# Nanobody mutations against damage-inducible protein DinB

The target is damage-inducible protein DinB from Actinomycetota.

Target sequence: MTISLETILRHMGWANQQIFSQMSHLPDEALGAYITNQEWHVAEILSHITRSADWYVYRISGRQVTETTMPTTMKDIKDLAKKLEKFDSELLELAKQSDRVIEVSRDGVITHWQAATILSQAVHHAIEHRCQAVTALEFKGYKAPDLDDYDVWGYELSTK

Starting nanobody sequence: QVQLQESGGGLVQAGGSLRLSCAASGRTSSLWNTGWYRQAPGKEREFVATIYDRGFLAYADSVKGRFTISRDNAKNTVYLQMNSLKPEDTAVYYCAARDKESVWDGRRGPPTPDYWGQGTQVTVSS

A model of the two together, with the target as the first chain:
């Protein structure tokens, strides 16, 4: 038996939920926090994580993309997290299938990728943007989630 | 497809006010956000303000407290009210918008507008 992508994808789903939940308790103005690029504020980053997960599922499975909306309040983060939970669960289920070549059409350009490549990109993308969002909060002086509380070590312990 | 047309630019003395308008036409219900960028001579284009489909607002630090973005949905028009204008606000102001259906396929770069207006000149004299 070989080591699979399942543990990494399960951690991704868990970490996303933990961090979105913790962020939802911050004041609404925290949605506007950013590091250096004001267009990369927290609301945009969290929407980007969620929408990208939706598109990765679409790329692999062919199911229609859904509508992801910009959160305007921290309460809206709970609705966003619910959508993301569904998308992350779909990515996990796709990882149980055999690998295959996926044809990707983007702006009239055709490329080919292994499904495993797209799944791996989904994991890395979520990690990078979770860090980006946490850093933006910290830089603007909000109490940011501690990413060490939501690492793979903590995920394994939470399943015991 | 969406078209954007700016209006309301002009010459104003420092401390004065102007209101820019961005009229949108076409499939405007497909827009994620609509906002303003500006470009001074010899400088890079920079973000000014944006309003999102559900009403979230974002502003560049250099204009916070002086500029206000708003929207009239019945007219498909976004406004930029510019108060307390300074000579450094002199630029061509562009309306720009992103489509909800833009492919964001794991890109790490900043969101890039899909639609741009032709620009309107704002000149603030000392």
């Amino acid at each position: 038996m070989t080591i699979s992508l399942e543990t990494i994808l399960r951690h991704m789903g868990w970490a996303n939920q933990q961090i979105f939940s913790q962020m939802s308790h911050l004041p609404d103005e925290a949605l506007g926090a950013y590091i250096t690029n004001q267009e990369w504020h927290v609301a945009e980053i969290l929407s980007h994580i969620t929408r990208s997960a939706d598109w990765y599922v679409y790329r692999i499975s062919g199911r229609q993309v859904t509508e992801t909306t910009m959160p305007t309040t921290m309460k809206d983060i709970k609705d966003l997290a619910k959508k993301l939970e569904k998308f992350d669960s779909e990515l996990l289920e796709l990882a149980k299938q055999s690998d295959r070549v996926i044809e990707v059409s983007r702006d009239g350009v055709i490329t080919h990728w292994q499904a495993a490549t797209i799944l791996s990109q989904a994991v890395h993308h979520a990690i990078e943007h979770r860090c980006q969002a946490v850093t933006a909060l910290e830089f603007k002086g909000y109490k940011a989630p501690d990413l060490d509380d939501y690492d793979v070590w903590g995920y394994e312990l939470s399943t015991k | 497809q969406v078209q954007l047309q700016e209006s309301g630019g002009g010459l104003v003395q420092a401390g004065g006010s102007l209101r820019l308008s961005c009229a949108a036409s076409g499939r405007t219900s497909s827009l994620w956000n609509t906002g303003w960028y500006r470009q001074a001579p010899g400088k890079e284009r920079e973000f000014v303000a944006t309003i999102y489909d559900r009403g979230f607002l974002a502003y560049a630090d250099s204009v916070k407290g002086r500029f206000t973005i708003s929207r009239d949905n019945a007219k498909n028009t976004v406004y930029l009210q510019m108060n307390s204008l300074k000579p450094e606000d002199t630029a061509v102001y562009y309306c720009a918008a992103r489509d909800k259906e833009s492919v964001w396929d794991g890109r790490r770069g900043p969101p890039t507008p899909d639609y741009w207006g032709q620009g309107t000149q704002v000149t603030v004299s000392s």

All structures and binding effects here are computed predictions, and none has been measured.

## Tyrosine 52 to phenylalanine

Does predicted binding go down when the binder's tyrosine 52 becomes phenylalanine?

Result: Yes, sharply. In the starting design, Tyr52 in CDR2 hydrogen bonds to the target's His41 and Glu44 and rests against its His41 and Met70. The variant has no reliably predicted binding position. Phenylalanine lacks only the hydroxyl, which suggests that those hydrogen bonds matter. The starting design remains the parent sequence, meaning the best design so far and the base for the next mutation.

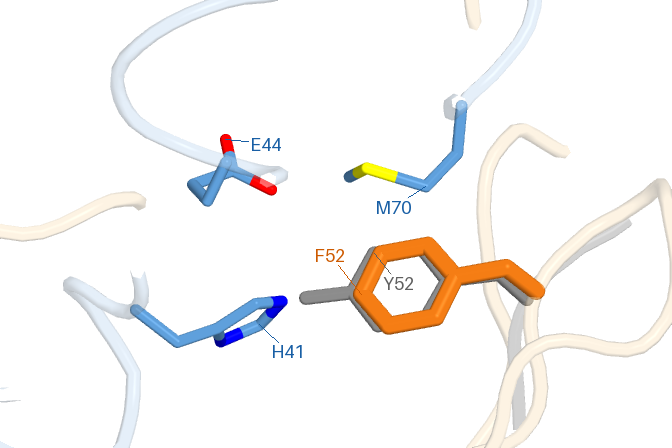
Tyrosine 52 to phenylalanine, with the old side chain in gray, the new one in orange, and target His41, Glu44 and Met70 in blue. In every panel, a dashed line is a polar contact in that particular model; some don't hold up in repeat predictions, and the text doesn't count them.

## Tryptophan 32 to aspartate

Compared with the parent sequence, does changing tryptophan 32 to aspartate improve predicted binding?

Result: No, predicted binding declines greatly. The binder's Trp32, in CDR1, lies against target Ser47, Thr68, Thr69 and Met70. A short, charged side chain probably cannot cover this surface, and the design cannot be placed on the target with confidence. Tryptophan stays.

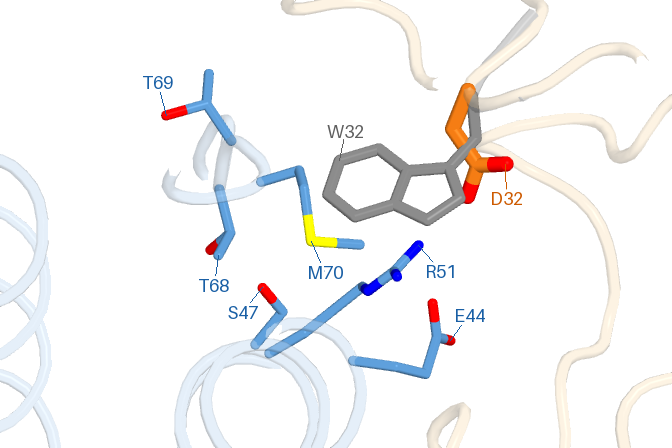
Tryptophan 32 to aspartate, overlaid on the parent's pose, with target Ser47, Thr68, Thr69 and Met70.

## Tryptophan 32 to tyrosine

Weaker or stronger in the prediction: the binder with tryptophan 32 changed to tyrosine?

Result: Much weaker, as modelled. Tyrosine is still aromatic, yet the design finds no dependable fit. Its single ring may be too small to span the target patch from Ser47 to Met70 as tryptophan's fused rings do. The mutation is dropped.

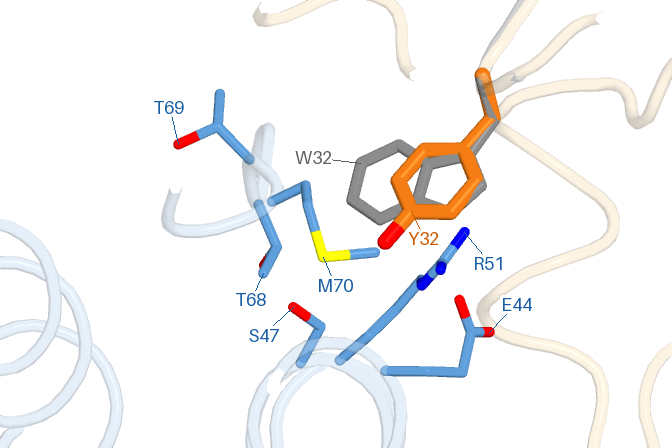
Tryptophan 32 to tyrosine, overlaid on the parent's pose, with target Ser47, Thr68, Thr69 and Met70.

## Phenylalanine 56 to lysine

Is binding expected to fall after mutating phenylalanine 56 to lysine?

Result: Yes, it is expected to fall steeply. The binder's Phe56, in CDR2, nestles among target Leu31, His41, Ala43 and Thr72. Lysine would bring a flexible chain and a charge to a fairly nonpolar patch, a likely mismatch. The variant's placement is uncertain, and phenylalanine is retained.

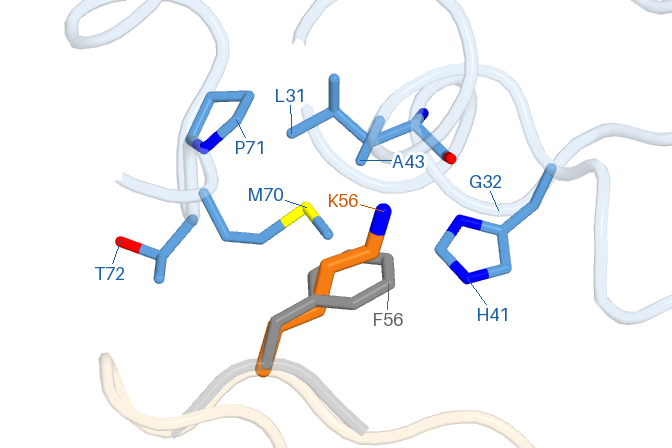
Phenylalanine 56 to lysine, overlaid on the parent's pose, with target Leu31, His41, Ala43 and Thr72.

## Tryptophan 32 to proline

Does mutating tryptophan 32 to proline give better predicted binding than the parent sequence?

Result: No, the prediction is far worse, and no trustworthy complex emerges. Proline removes the broad ring that meets target Thr69 and Met70. It also restricts the backbone, although loss of the ring may be explanation enough. The parent sequence is unchanged.

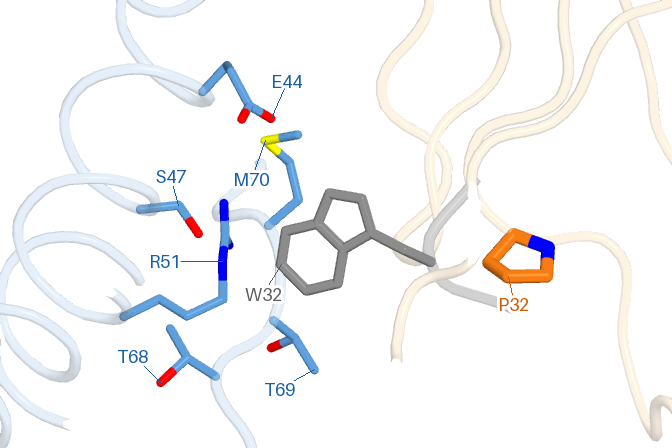
Tryptophan 32 to proline, with target Ser47, Thr68, Thr69 and Met70.

## Tryptophan 32 to arginine

Is modelled binding weaker or stronger with tryptophan 32 changed to arginine?

Result: Modelled binding is far weaker. Arginine is long and has a flat tip, but this design also lacks a reliable position on the target. Size alone apparently cannot replace tryptophan's packing, so tryptophan stays.

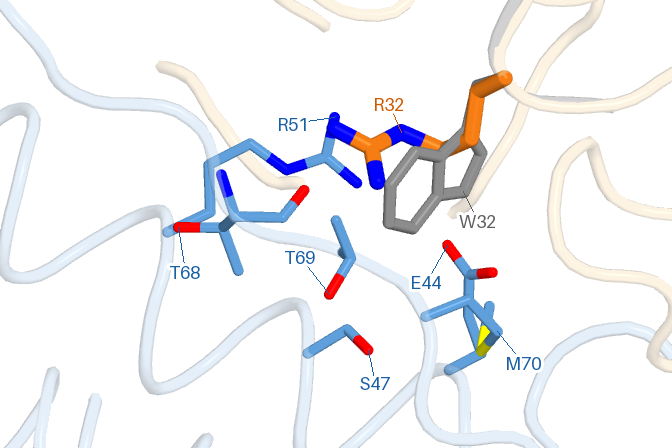
Tryptophan 32 to arginine, overlaid on the parent's pose, with target Glu44, Ser47, Arg51 and Met70.

## Phenylalanine 56 to valine

Does predicted binding drop when phenylalanine 56 is mutated to valine?

Result: Yes, predicted binding drops, though less than with lysine. How this design would sit is unclear. Valine keeps the nonpolar character but is probably too short to reach across target Leu31, His41, Ala43 and Thr72. It is not carried forward.

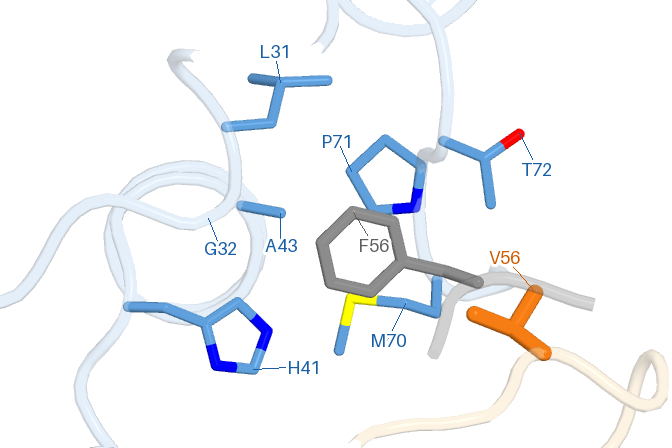
Phenylalanine 56 to valine, with target Leu31, His41, Ala43 and Thr72.

## Tyrosine 52 to arginine

Against the parent sequence, is tyrosine 52 to arginine expected to improve binding?

Result: No, a large decline is predicted. Arginine could in principle pair with target Glu44, but the design yields no convincing arrangement. Together with the phenylalanine result, this suggests that the site needs both the ring and its hydroxyl. Tyrosine is kept.

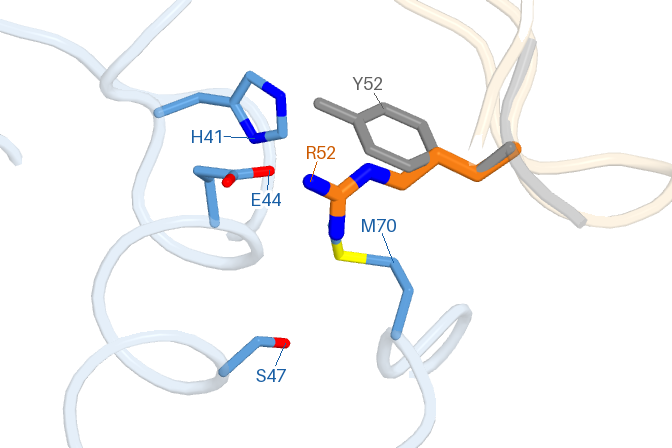
Tyrosine 52 to arginine, overlaid on the parent's pose, with target His41, Glu44, Ser47 and Met70.

## Arginine 54 to serine

Weaker or stronger, as computed: the binder with arginine 54 changed to serine?

Result: Computed binding is much stronger. The binder's Arg54, in CDR2, leans on target Thr69, whereas serine touches target Met70 and hydrogen bonds to its backbone. Binder Phe56 now reaches Met70 too, while binder Gly106 loses a backbone hydrogen bond to target Gln121. The small side chain plausibly lets CDR2 settle closer to the target loop. This design becomes the parent sequence.

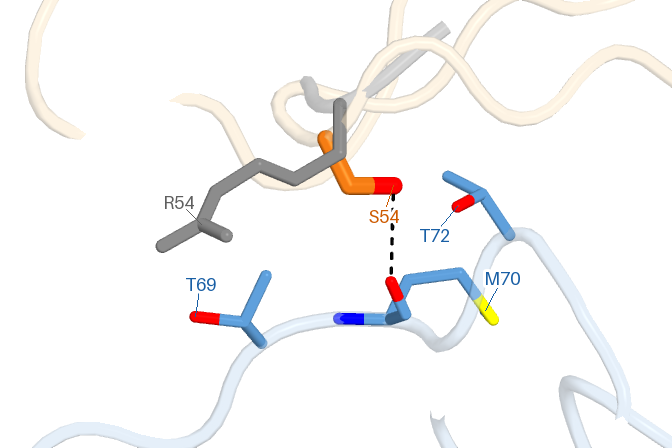
Arginine 54 to serine, with target Thr69, Met70 and Thr72.

## Proline 110 to valine

Does mutating proline 110 to valine lower predicted binding?

Result: No, predicted binding rises instead. Either residue at this CDR3 position sits against target Trp40. Elsewhere, binder Arg107 comes near the similarly charged target Arg106, which would not normally help. The contacts do not explain the gain. Valine joins Ser54 in the parent sequence.

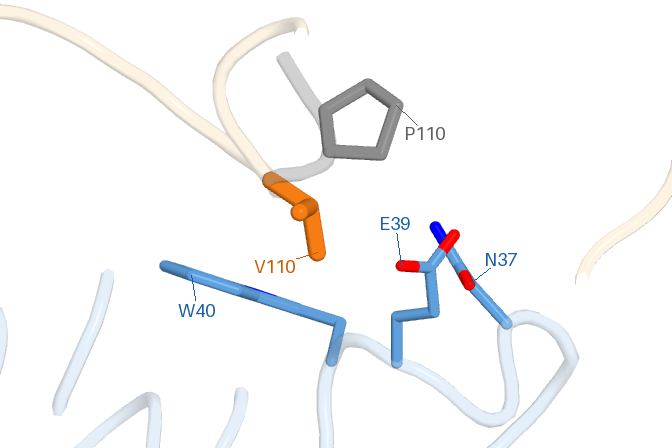
Proline 110 to valine, with target Asn37, Glu39 and Trp40.

## Serine 54 to aspartate

Does serine 54 to aspartate improve on the predicted binding of the parent sequence?

Result: No, predicted binding falls a long way. Aspartate keeps both the packing and the backbone hydrogen bond with target Met70. However, binder Trp32 loses touch with target Arg51, and binder Lys100 loses its salt bridge to target Glu67. Binder Arg107 also moves away from target Arg106. A negative charge may be poorly tolerated this close to the target loop. Serine stays.

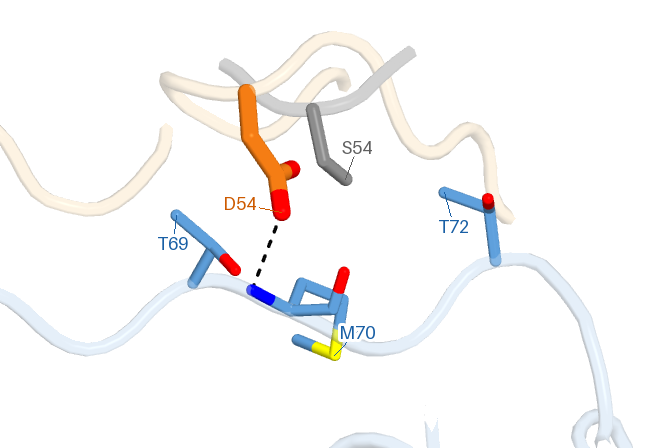
Serine 54 to aspartate, with target Thr69, Met70 and Thr72.

## Arginine 108 to proline

Is binding predicted to be weaker or stronger after mutating arginine 108 to proline?

Result: It is predicted to be much weaker. Neither the parent's Arg108 nor the proline holds a stable contact with the target. Yet binder Val103 comes off target Trp55, and binder Trp104 comes off target His48. Proline's constrained backbone may reshape CDR3 and displace these neighbours. The mutation is set aside.

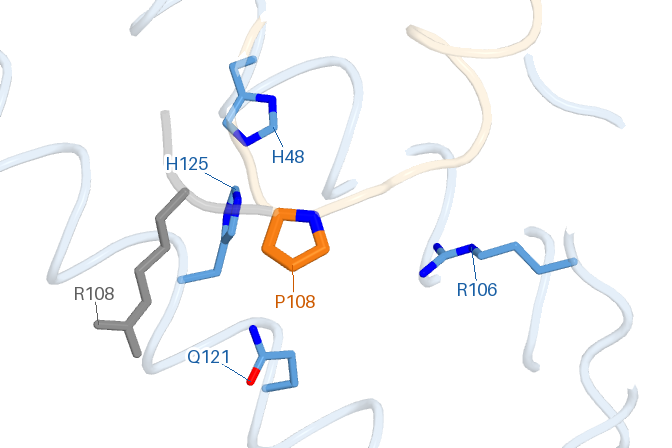
Arginine 108 to proline, with the earlier binder overlaid on the new pose, beside target His48, Arg106, Gln121 and His125.

## Valine 110 to glutamate

Does modelled binding go down with valine 110 changed to glutamate?

Result: No, modelled binding stays about level. Valine rests against target Trp40, while glutamate only grazes it. Close packing at this position therefore seems dispensable, and valine's earlier gain may owe more to removing proline. With no clear advantage to glutamate, valine remains.

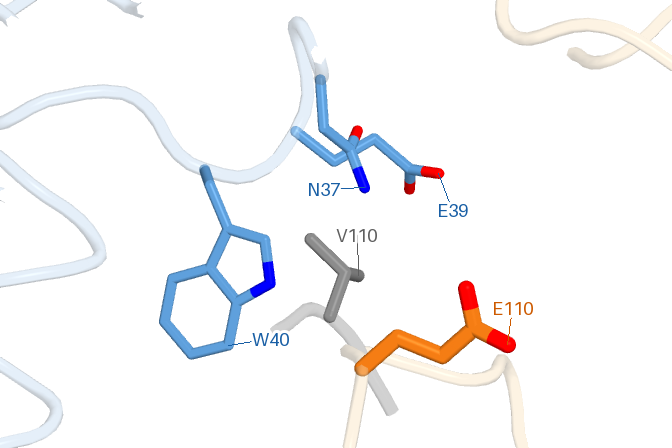
Valine 110 to glutamate, with target Asn37, Glu39 and Trp40.

## Alanine 58 to asparagine

Compared with the parent sequence, does alanine 58 to asparagine improve predicted binding?

Result: Yes, predicted binding improves. The binder's Ala58, in CDR2, only brushes target His41. Asparagine hydrogen bonds to the backbone of target Gln38, and binder Tyr59 gains a backbone hydrogen bond with the same residue. These bonds appear to outweigh the packing lost by binder Phe47, Val103 and Trp104 against target Gln38, Trp55 and His48, respectively. Asparagine is carried forward.

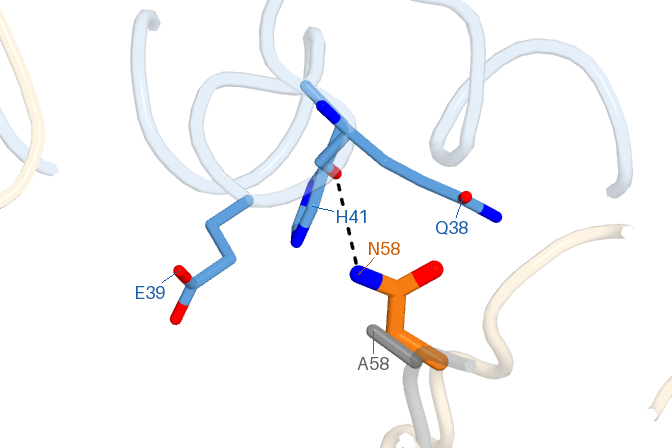
Alanine 58 to asparagine, with target Gln38, Glu39 and His41.

## Serine 54 to methionine

Weaker or stronger in the prediction: the binder with serine 54 changed to methionine?

Result: Weaker, as predicted. Methionine lies against target Thr69, as arginine did, and gives up serine's hydrogen bond to the Met70 backbone. Binder Phe56 also loses target Ala43, although binder Val103 regains target Trp55. A long side chain seems to fit poorly here even without a charge, and serine is kept.

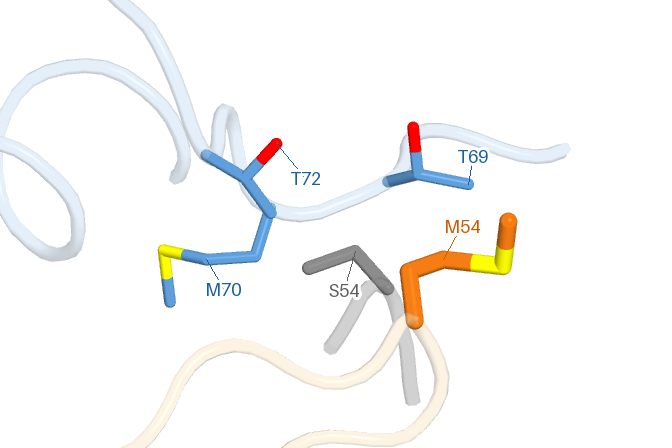
Serine 54 to methionine, with target Thr69, Met70 and Thr72.

## What this target wants from a binder

The best design combines arginine 54 to serine, proline 110 to valine and alanine 58 to asparagine. It is predicted to bind far better than the starting design.

Final sequence: QVQLQESGGGLVQAGGSLRLSCAASGRTSSLWNTGWYRQAPGKEREFVATIYDSGFLNYADSVKGRFTISRDNAKNTVYLQMNSLKPEDTAVYYCAARDKESVWDGRRGVPTPDYWGQGTQVTVSS

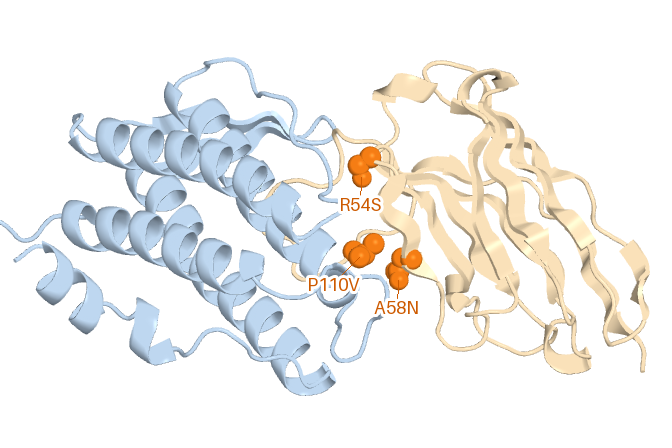
The whole final complex, with the target in pale blue, the binder in pale orange, and the side chains that differ from the start as orange spheres.

The predictions favor three aromatic binder residues around target His41 and Met70: tryptophan at 32 for broad packing, tyrosine at 52 for its ring and its hydrogen bonds to target His41 and Glu44, and phenylalanine at 56 for the patch around target Leu31 and Ala43. Beside them, they favor compact, neutral, polar side chains that bond to the target's backbone, namely serine at 54 and asparagine at 58.

The final model also has salt bridges from binder Arg98, Lys100 and Asp105 to target Glu44, Glu67 and Arg106, respectively, though no mutation tests them directly. Binder position 110, beside target Trp40, accepts valine or glutamate about equally.

The predictions argue against replacing the three aromatics, even with close relatives, against long or negatively charged side chains at binder position 54, and against proline at CDR3 positions 108 and 110.